The starting design is a helical minibinder that lays its first helix against an isochorismatase-like domain-containing protein from Actinomycetes.

Target sequence: MNPSTTALVNVHWQRDIVTREGAFGPFFADEVEGRDAVKHAAQALATAREQGALVVYARAAFRPGYPDLVQNCALYEQVAATQCLQEGSEGAEIIPELAPRTGEPVITHARISAFQGTELDLILRARGITHVLVTGVATNVTVEGTARDAVGLGYRTVLVADACAAADERAHDATLATFGLLGSTLNSTDLADAFTTEEIAE

Starting binder: SSDEREEKDLKIAIRKLLAALFYLKQALKQVEFQLASGRGKNKKELKKARKEIKKAMKAVKKELAKLRRELERVQRRIARQ

This is the structural model for those sequences.
């Protein structure tokens, strides 16, 4: 992969989603901790920064009063019930371990995919991106939704498998198994080698 | 302060109960789907499971209401400081 045309898209590394104290902590914190997903995301992040790849964050956040929330599924009903992920709240902030740097875009979205209703595709096109790497939570929800949209938009898409987590291992593994039809997976420790290896076309 | 710690603890407890309610709702949806399909050799067991899930949901909702009232009282104390 050429780092200059590769983006690392870090999905939902937010206090409400990945910490035990957060509104979705009861769903995800055990798997995030048990997989060391934050540590592996930090390794992928450091490698991307070192190689000069584009670093982008996607976070879920809703305006005060939730005019942009649609309670059309159990997940969004849970957002309404917990009153979490409000724009400007501590819960919507990205955790310090994975903090964005100045100049790294932070996309705010209110749907499943980080592409839906956002400037993500515009940013990726403006930077000549051909490859999208995805880290985040949940593997089988926003990670998968974002990755499938990236494939549908024409990006070569890679899941950083050890830097993703779902509510349980079975759900995580099901996404990885299916994604072999659409793209590839790698672990955070393999990313440096992937950047130095010319893609063998054919 | 002790009021701020109590507020934090109540928010965490409420969030745990809301997660429990989420899982009970999903379990109820699954049992009701199986009953509606009309295919169960275990129809009696499915009806029993539905009743138990609804009982648990009622208990969780009652505890949620209790903790939400306590949270409101604590937040009023904090606002008066």
């Amino acid at each position: 992969m050429n780092p200059s045309t590769t983006a690392l898209v870090n999905v939902h590394w937010q206090r409400d989603i990945v910490t035990r104290e957060g509104a979705f902590g009861p769903f995800f914190a055990d798997e995030v901790e048990g997989r060391d997903a934050v540590k592996h995301a930090a390794q992928a992040l450091a490698t991307a920064r070192e190689q000069g790849a584009l670093v982008v964050y996607a976070r879920a956040a809703f305006r005060p009063g939730y005019p942009d929330l649609v309670q059309n599924c159990a997940l969004y009903e849970q957002v309404a019930a917990t009153q979490c992920l409000q724009e400007g709240s501590e819960g919507a902030e990205i955790i310090p371990e994975l903090a964005p740097r100045t100049g790294e875009p932070v996309i705010t979205h209110a749907r499943i995919s980080a592409f839906q209703g956002t400037e993500l595709d515009l940013i990726l096109r403006a930077r000549g991106i051909t490859h999208v790497l995805v880290t985040g939570v949940a593997t089988n929800v926003t990670v998968e939704g974002t990755a499938r949209d990236a494939v549908g938009l024409g990006y070569r898409t890679v899941l950083v498998a050890d830097a993703c987590a779902a509510a349980d291992e079975r759900a995580h593994d099901a996404t990885l198994a299916t994604f072999g039809l659409l793209g590839s997976t790698l672990n955070s420790t393999d990313l440096a080698d992937a950047f130095t290896t010319e893609e063998i076309a054919e | 302060s002790s009021d701020e710690r109590e507020e934090k603890d109540l928010k965490i407890a409420i969030r745990k109960l809301l997660a429990a309610l989420f899982y009970l709702k999903q379990a109820l949806k699954q049992v009701e789907f199986q009953l509606a399909s009309g295919r169960g050799k275990n129809k009696k067991e499915l009806k029993k499971a539905r009743k138990e899930i609804k009982k648990a949901m009622k208990a969780v909702k009652k505890e949620l209401a209790k903790l939400r009232r306590e949270l409101e009282r604590v937040q009023r104390r904090i606002a008066r400081q």

Binder R15 reaches the target loop around E21 to A23. Further along the helix, binder A19 and Y23 meet target F27, binder F22 lies between target F27, A74 and Q78, and binder L18 rests against target Q78, A81 and T82. All structures and outcomes here are computed, and none has been tested in the lab.

The first variant changes I to M at position 12 and R to V at position 15. Binder I12 only grazes target E21, while R15 forms a salt bridge with target D16, hydrogen bonds to the E21 backbone and touches G22 and A23. The pair is predicted to be helpful and becomes the running best. M12 settles against target E21, and V15 against A23 and P26. The salt bridge appears dispensable, perhaps because nonpolar contact suits this alanine and proline surface, though either substitution could supply the gain.

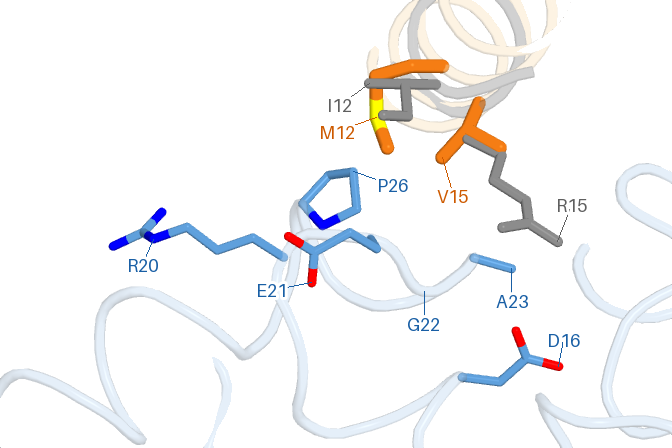
Binder R to V at 15 and I to M at 12 near target D16 and R20 to A23, with old side chains gray, new ones orange and target residues blue. Each close-up shows one of several predicted models, with close polar atoms joined by dashes; the text goes by what most predictions agree on, which may be fewer bonds.

Next come L to G at position 18 and Y to G at position 23. Binder L18 contacts target A81 and T82 and hydrogen bonds to Q78 through its backbone, and Y23 leans on target F27. This variant is predicted to be very harmful. The backbone bond survives, but both side chains' contacts vanish and binder A19 loses target F27. New contacts elsewhere, including a salt bridge from binder K25 to target E77, do not compensate. Glycine probably costs both packing and helix stability.

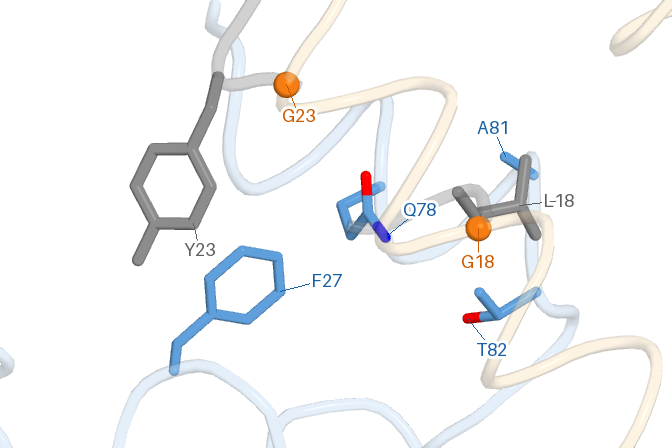
Binder L to G at 18 and Y to G at 23, with target F27, Q78, A81 and T82.

Another variant combines A to R at position 19 with K to D at position 29. Binder A19 sits against target P26 and F27, and K29 brushes target A74. The change is predicted to be severely harmful, leaving no reliable placement for the binder. A long, charged arginine plausibly cannot fit where a methyl group meets two rings, although the charge reversal at 29 may contribute.

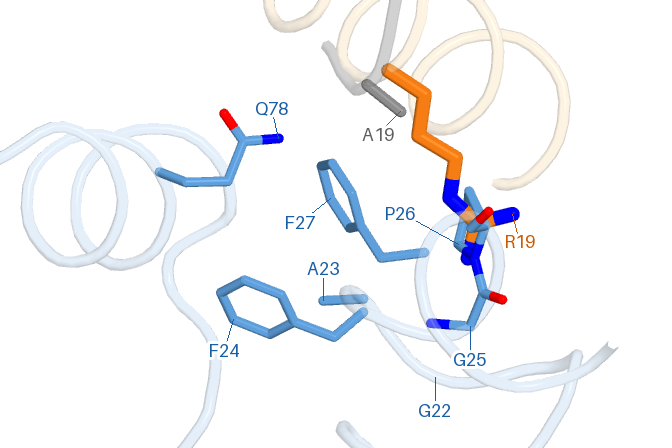
Binder A to R at 19, overlaid on the earlier pose beside target G22 to F27.

With M to H at position 12 and V to W at position 15, the binder alters its contacts with target E21 (from M12) and A23 and P26 (from V15). The result is predicted to be very harmful, and the binding mode becomes uncertain. Tryptophan's broad double ring may fit this loop poorly, but histidine cannot be cleared.

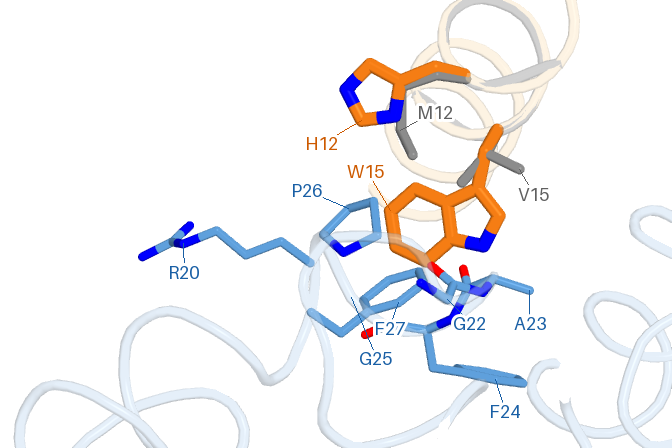
Binder V to W at 15 and M to H at 12, overlaid on the earlier pose near target R20 and G22 to F27.

The next pairing is F to L at position 22 and R to N at position 68. In the running best, binder F22 touches target F27, A74, L75 and Q78, while R68 on the second helix just reaches target A81. Together they are predicted to be harmful. L22 keeps target F27 and Q78 but loses A74 and L75, and N68 makes no lasting contact. Leucine likely fills this site less completely than a flat phenyl ring.

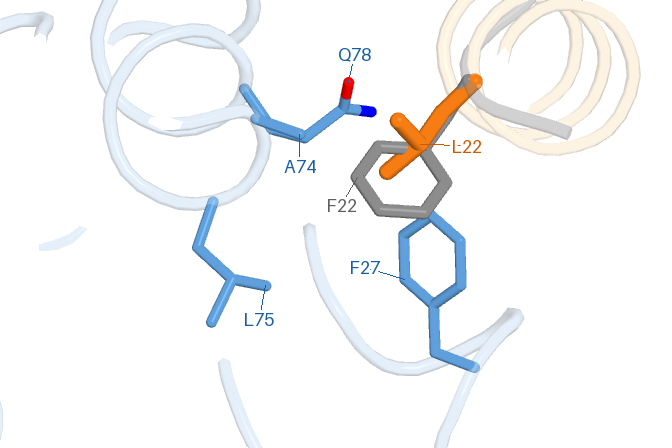
Binder F to L at 22, with target F27, A74, L75 and Q78.

Now take L to I at position 18 and Q to R at position 26. Binder L18 holds target Q78, A81 and T82, and binder Q26 skims target A74. This is predicted to be strongly harmful. I18 still touches target A81 and T82, but the backbone bond to Q78 is gone, and R26 finds no stable partner. Branching close to the backbone may shift how the helix sits, if isoleucine is the cause.

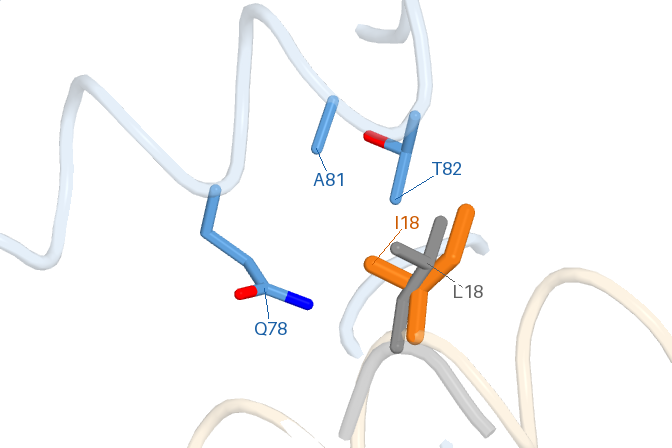
Binder L to I at 18, with target Q78, A81 and T82.

Y to K at position 23 comes with L to I at position 64. Binder Y23 contacts target F27, whereas L64 has no regular contact with the target. The variant is predicted to be harmless, with no clear gain, so the running best stands. K23 still lies against target F27, presumably using its hydrocarbon stem, and I64 stays out of the interface. An aromatic ring seems optional at 23.

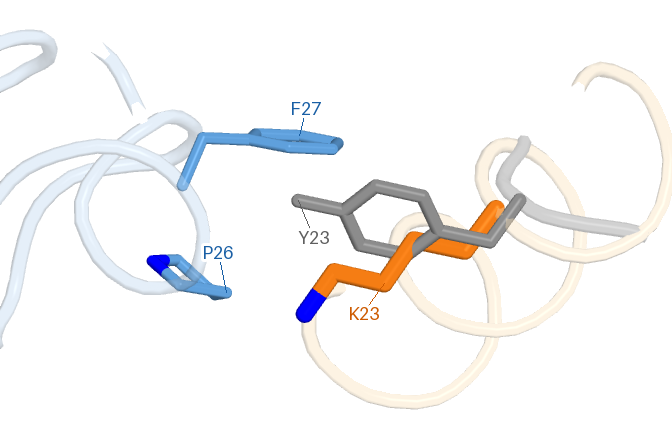
Binder Y to K at 23, with target P26 and F27.

Then there is V to Y at position 15, with Q to E at position 34. Binder V15 touches target A23 and P26, and Q34 has no consistent target partner. These substitutions are predicted to be helpful, and both join M12 in the running best. Y15 keeps target A23 and P26 and adds G22 and T82, spanning the loop and the helix that binder L18 contacts. That wider reach is the likely explanation, though E34, still off the interface, could act indirectly.

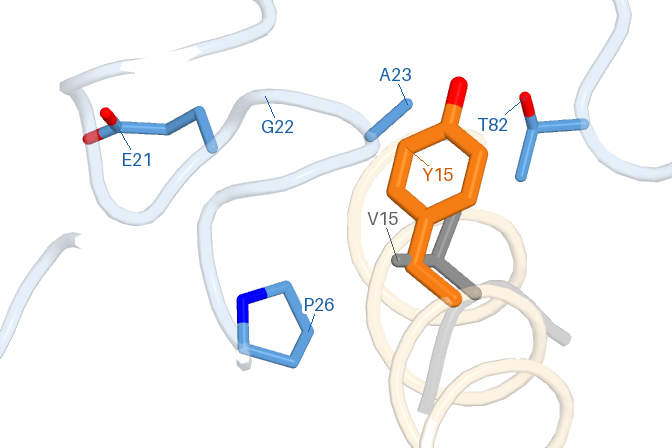
Binder V to Y at 15, with target E21, G22, A23, P26 and T82.

The following variant has M to I at position 12 and V to A at position 74. Binder M12 now only brushes target R20, and binder V74 makes no steady contact. The pair is predicted to be harmless but no improvement, and is not kept. I12 rests on target E21, and the new alanine stays clear of the target. With Y15 present, position 12 seems to accept either nonpolar residue.

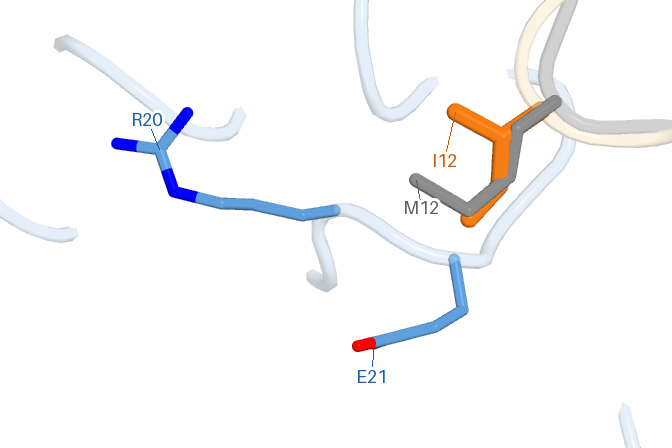
Binder M to I at 12, with target R20 and E21.

Consider L to K at position 18 with R to K at position 68. Both old residues meet target A81: L18 as part of its patch with Q78 and T82, and R68 now through a hydrogen bond to the A81 backbone. The outcome is predicted to be very harmful, with no dependable docking. A charge probably suits the leucine site poorly, and lysine may not reproduce arginine's bond.

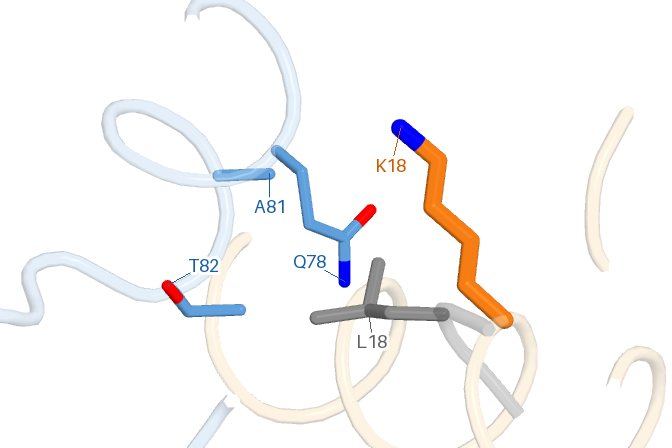
Binder L to K at 18, with target Q78, A81 and T82.

K to F at position 8 is tried alongside F to Y at position 22. Binder K8 grazes target E21, and F22 nestles among target F27, A74 and Q78. This combination is predicted to be severely harmful, and no convincing complex emerges. The site at 22 may lack room or a partner for a hydroxyl, though F8 could also be responsible.

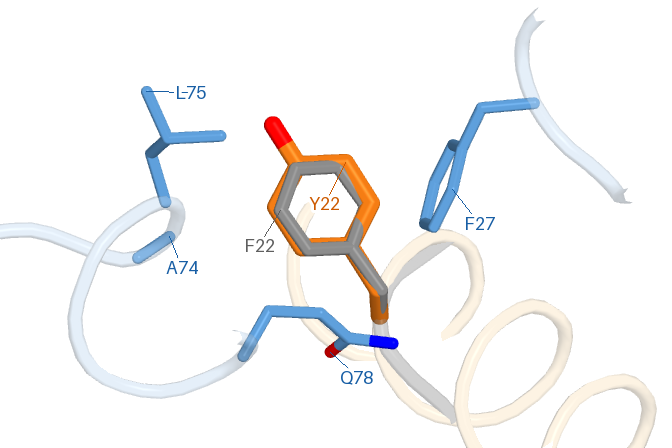
Binder F to Y at 22, overlaid on the earlier pose with target F27, A74, L75 and Q78.

Another pairing is K to E at position 16 and F to N at position 22. Binder K16 lightly touches target P26, beside the F27, A74 and Q78 site of binder F22. It is predicted to be very harmful, and the binder's position is unresolved. Small, polar asparagine would be a poor replacement for a phenyl ring, while the effect of the charge reversal is unknown.

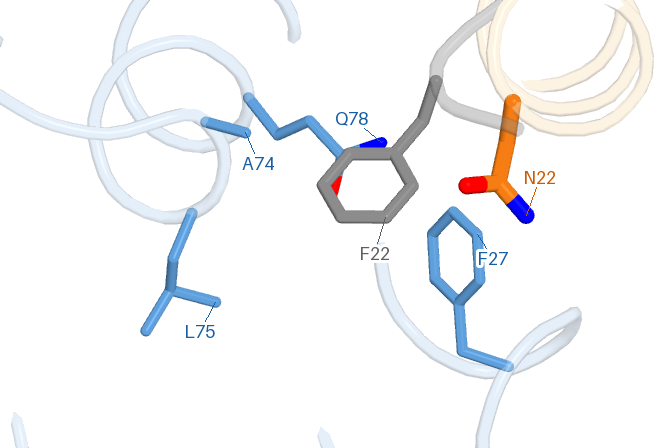
Binder F to N at 22, with target F27, A74, L75 and Q78.

Y to W at position 15 and L to M at position 18 change two residues that share target T82. Binder Y15 also covers target G22, A23 and P26, and L18 meets Q78 and A81. The variant is predicted to be strongly harmful, without a trustworthy bound arrangement. Tryptophan again looks a poor fit, and flexible methionine may not hold leucine's shape.

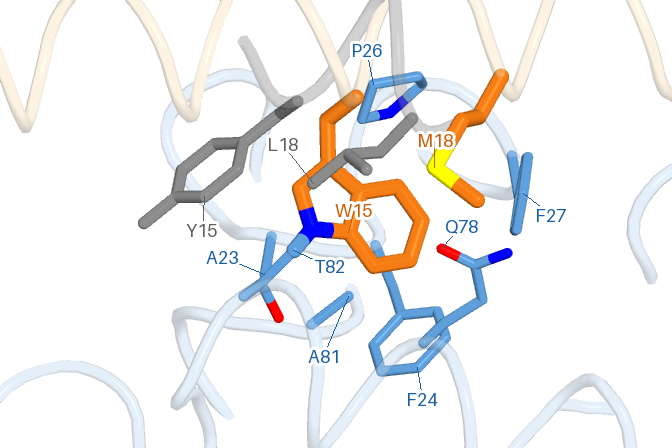
Binder Y to W at 15 and L to M at 18, near target A23, P26, F27, Q78, A81 and T82.

The same two residues, spanning the target loop and the Q78 to T82 patch, next undergo Y to L at position 15 and L to N at position 18. This is predicted to be very harmful. L15 touches only target A23, and N18 keeps the Q78 backbone bond and T82 but loses A81. Reduced nonpolar coverage at both sites probably explains it.

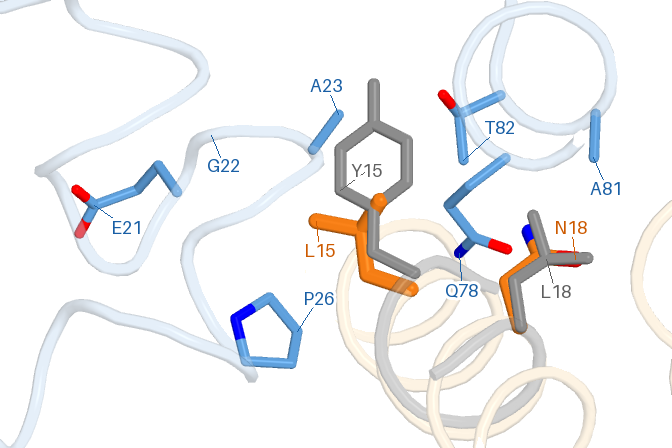
Binder Y to L at 15 and L to N at 18, near target G22, A23, P26, Q78, A81 and T82.

Y to F at position 15 with L to V at position 18 trims the binder's ring over target G22, A23 and P26 and its leucine against A81 and T82. The pair is predicted to be severely harmful, and no credible placement results. Valine is shorter and branches like isoleucine, so it is a suspect, as is the missing hydroxyl.

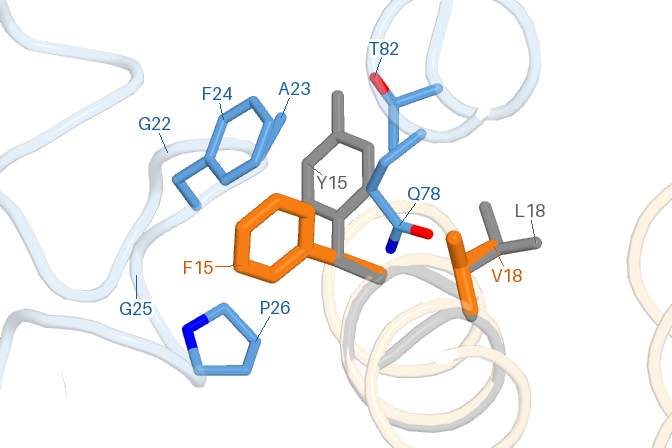
Binder Y to F at 15 and L to V at 18, overlaid on the earlier pose near target G22 to P26, Q78 and T82.

Y to F at position 15 is also paired with F to M at position 22, altering the rings on the target loop and on target F27, A74 and Q78. This too is predicted to be very harmful, leaving the docking in doubt. Methionine may lack the flat surface needed at 22. The tyrosine hydroxyl could matter as well, but Y15 shows no hydrogen bond to the target that would explain it.

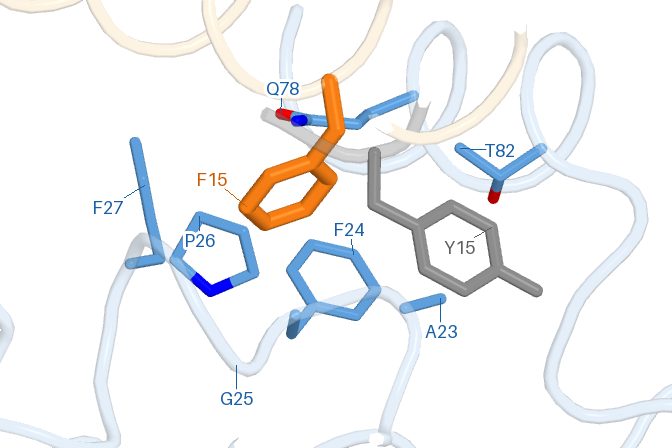
Binder Y to F at 15, with target A23 to F27, Q78 and T82.

K to Y at position 8 accompanies R to L at position 68. Binder K8 skims target E21, and R68 hydrogen bonds to the target A81 backbone. The variant is predicted to be harmful. Y8 gains contact with target E21, but L68 loses touch with the target. Leucine's side chain cannot donate a hydrogen bond, and that loss may outweigh the new contact.

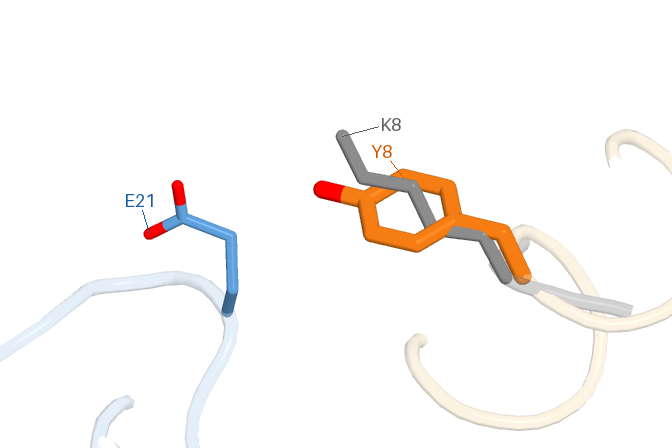
Binder K to Y at 8, with target E21.

The best design overall carries I to M at position 12, R to Y at position 15 and Q to E at position 34. It is predicted to be much better than the start, with a confidently modelled interface.

Final binder: SSDEREEKDLKMAIYKLLAALFYLKQALKQVEFELASGRGKNKKELKKARKEIKKAMKAVKKELAKLRRELERVQRRIARQ

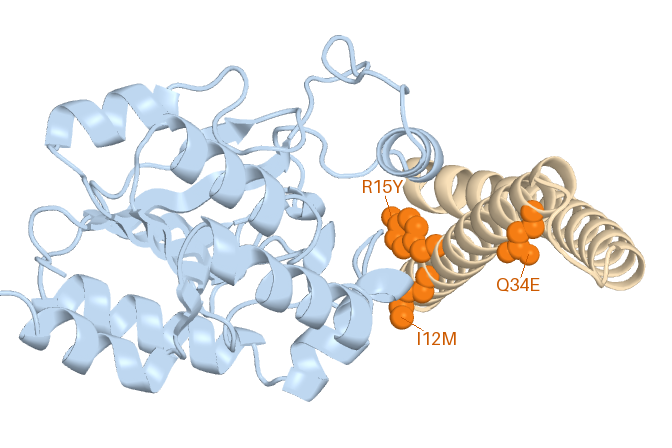
The final complex, with the target pale blue, the binder pale orange and side chains that differ from the start as orange spheres.

For this target, the predictions favor a largely nonpolar helix face built on binder positions 15, 18, 19 and 22. They favor tyrosine at 15, reaching from target G22, A23 and P26 to T82, and leucine at 18, against A81 and T82 with its backbone bonded to Q78. Position 19 appears to suit a small alanine against target P26 and F27, and position 22 a phenylalanine among target F27, A74 and Q78. Arginine at 68 is worth keeping for its bond to the target A81 backbone. There is more freedom at 12 (methionine or isoleucine) and 23 (tyrosine or lysine).

The predictions argue against tryptophan, phenylalanine or leucine at 15, arginine at 19, and every replacement tried at 18, 22 and 68, even conservative ones. Since all substitutions came in pairs, these preferences are inferences, best supported at 18 and 22, where many different pairings fare poorly.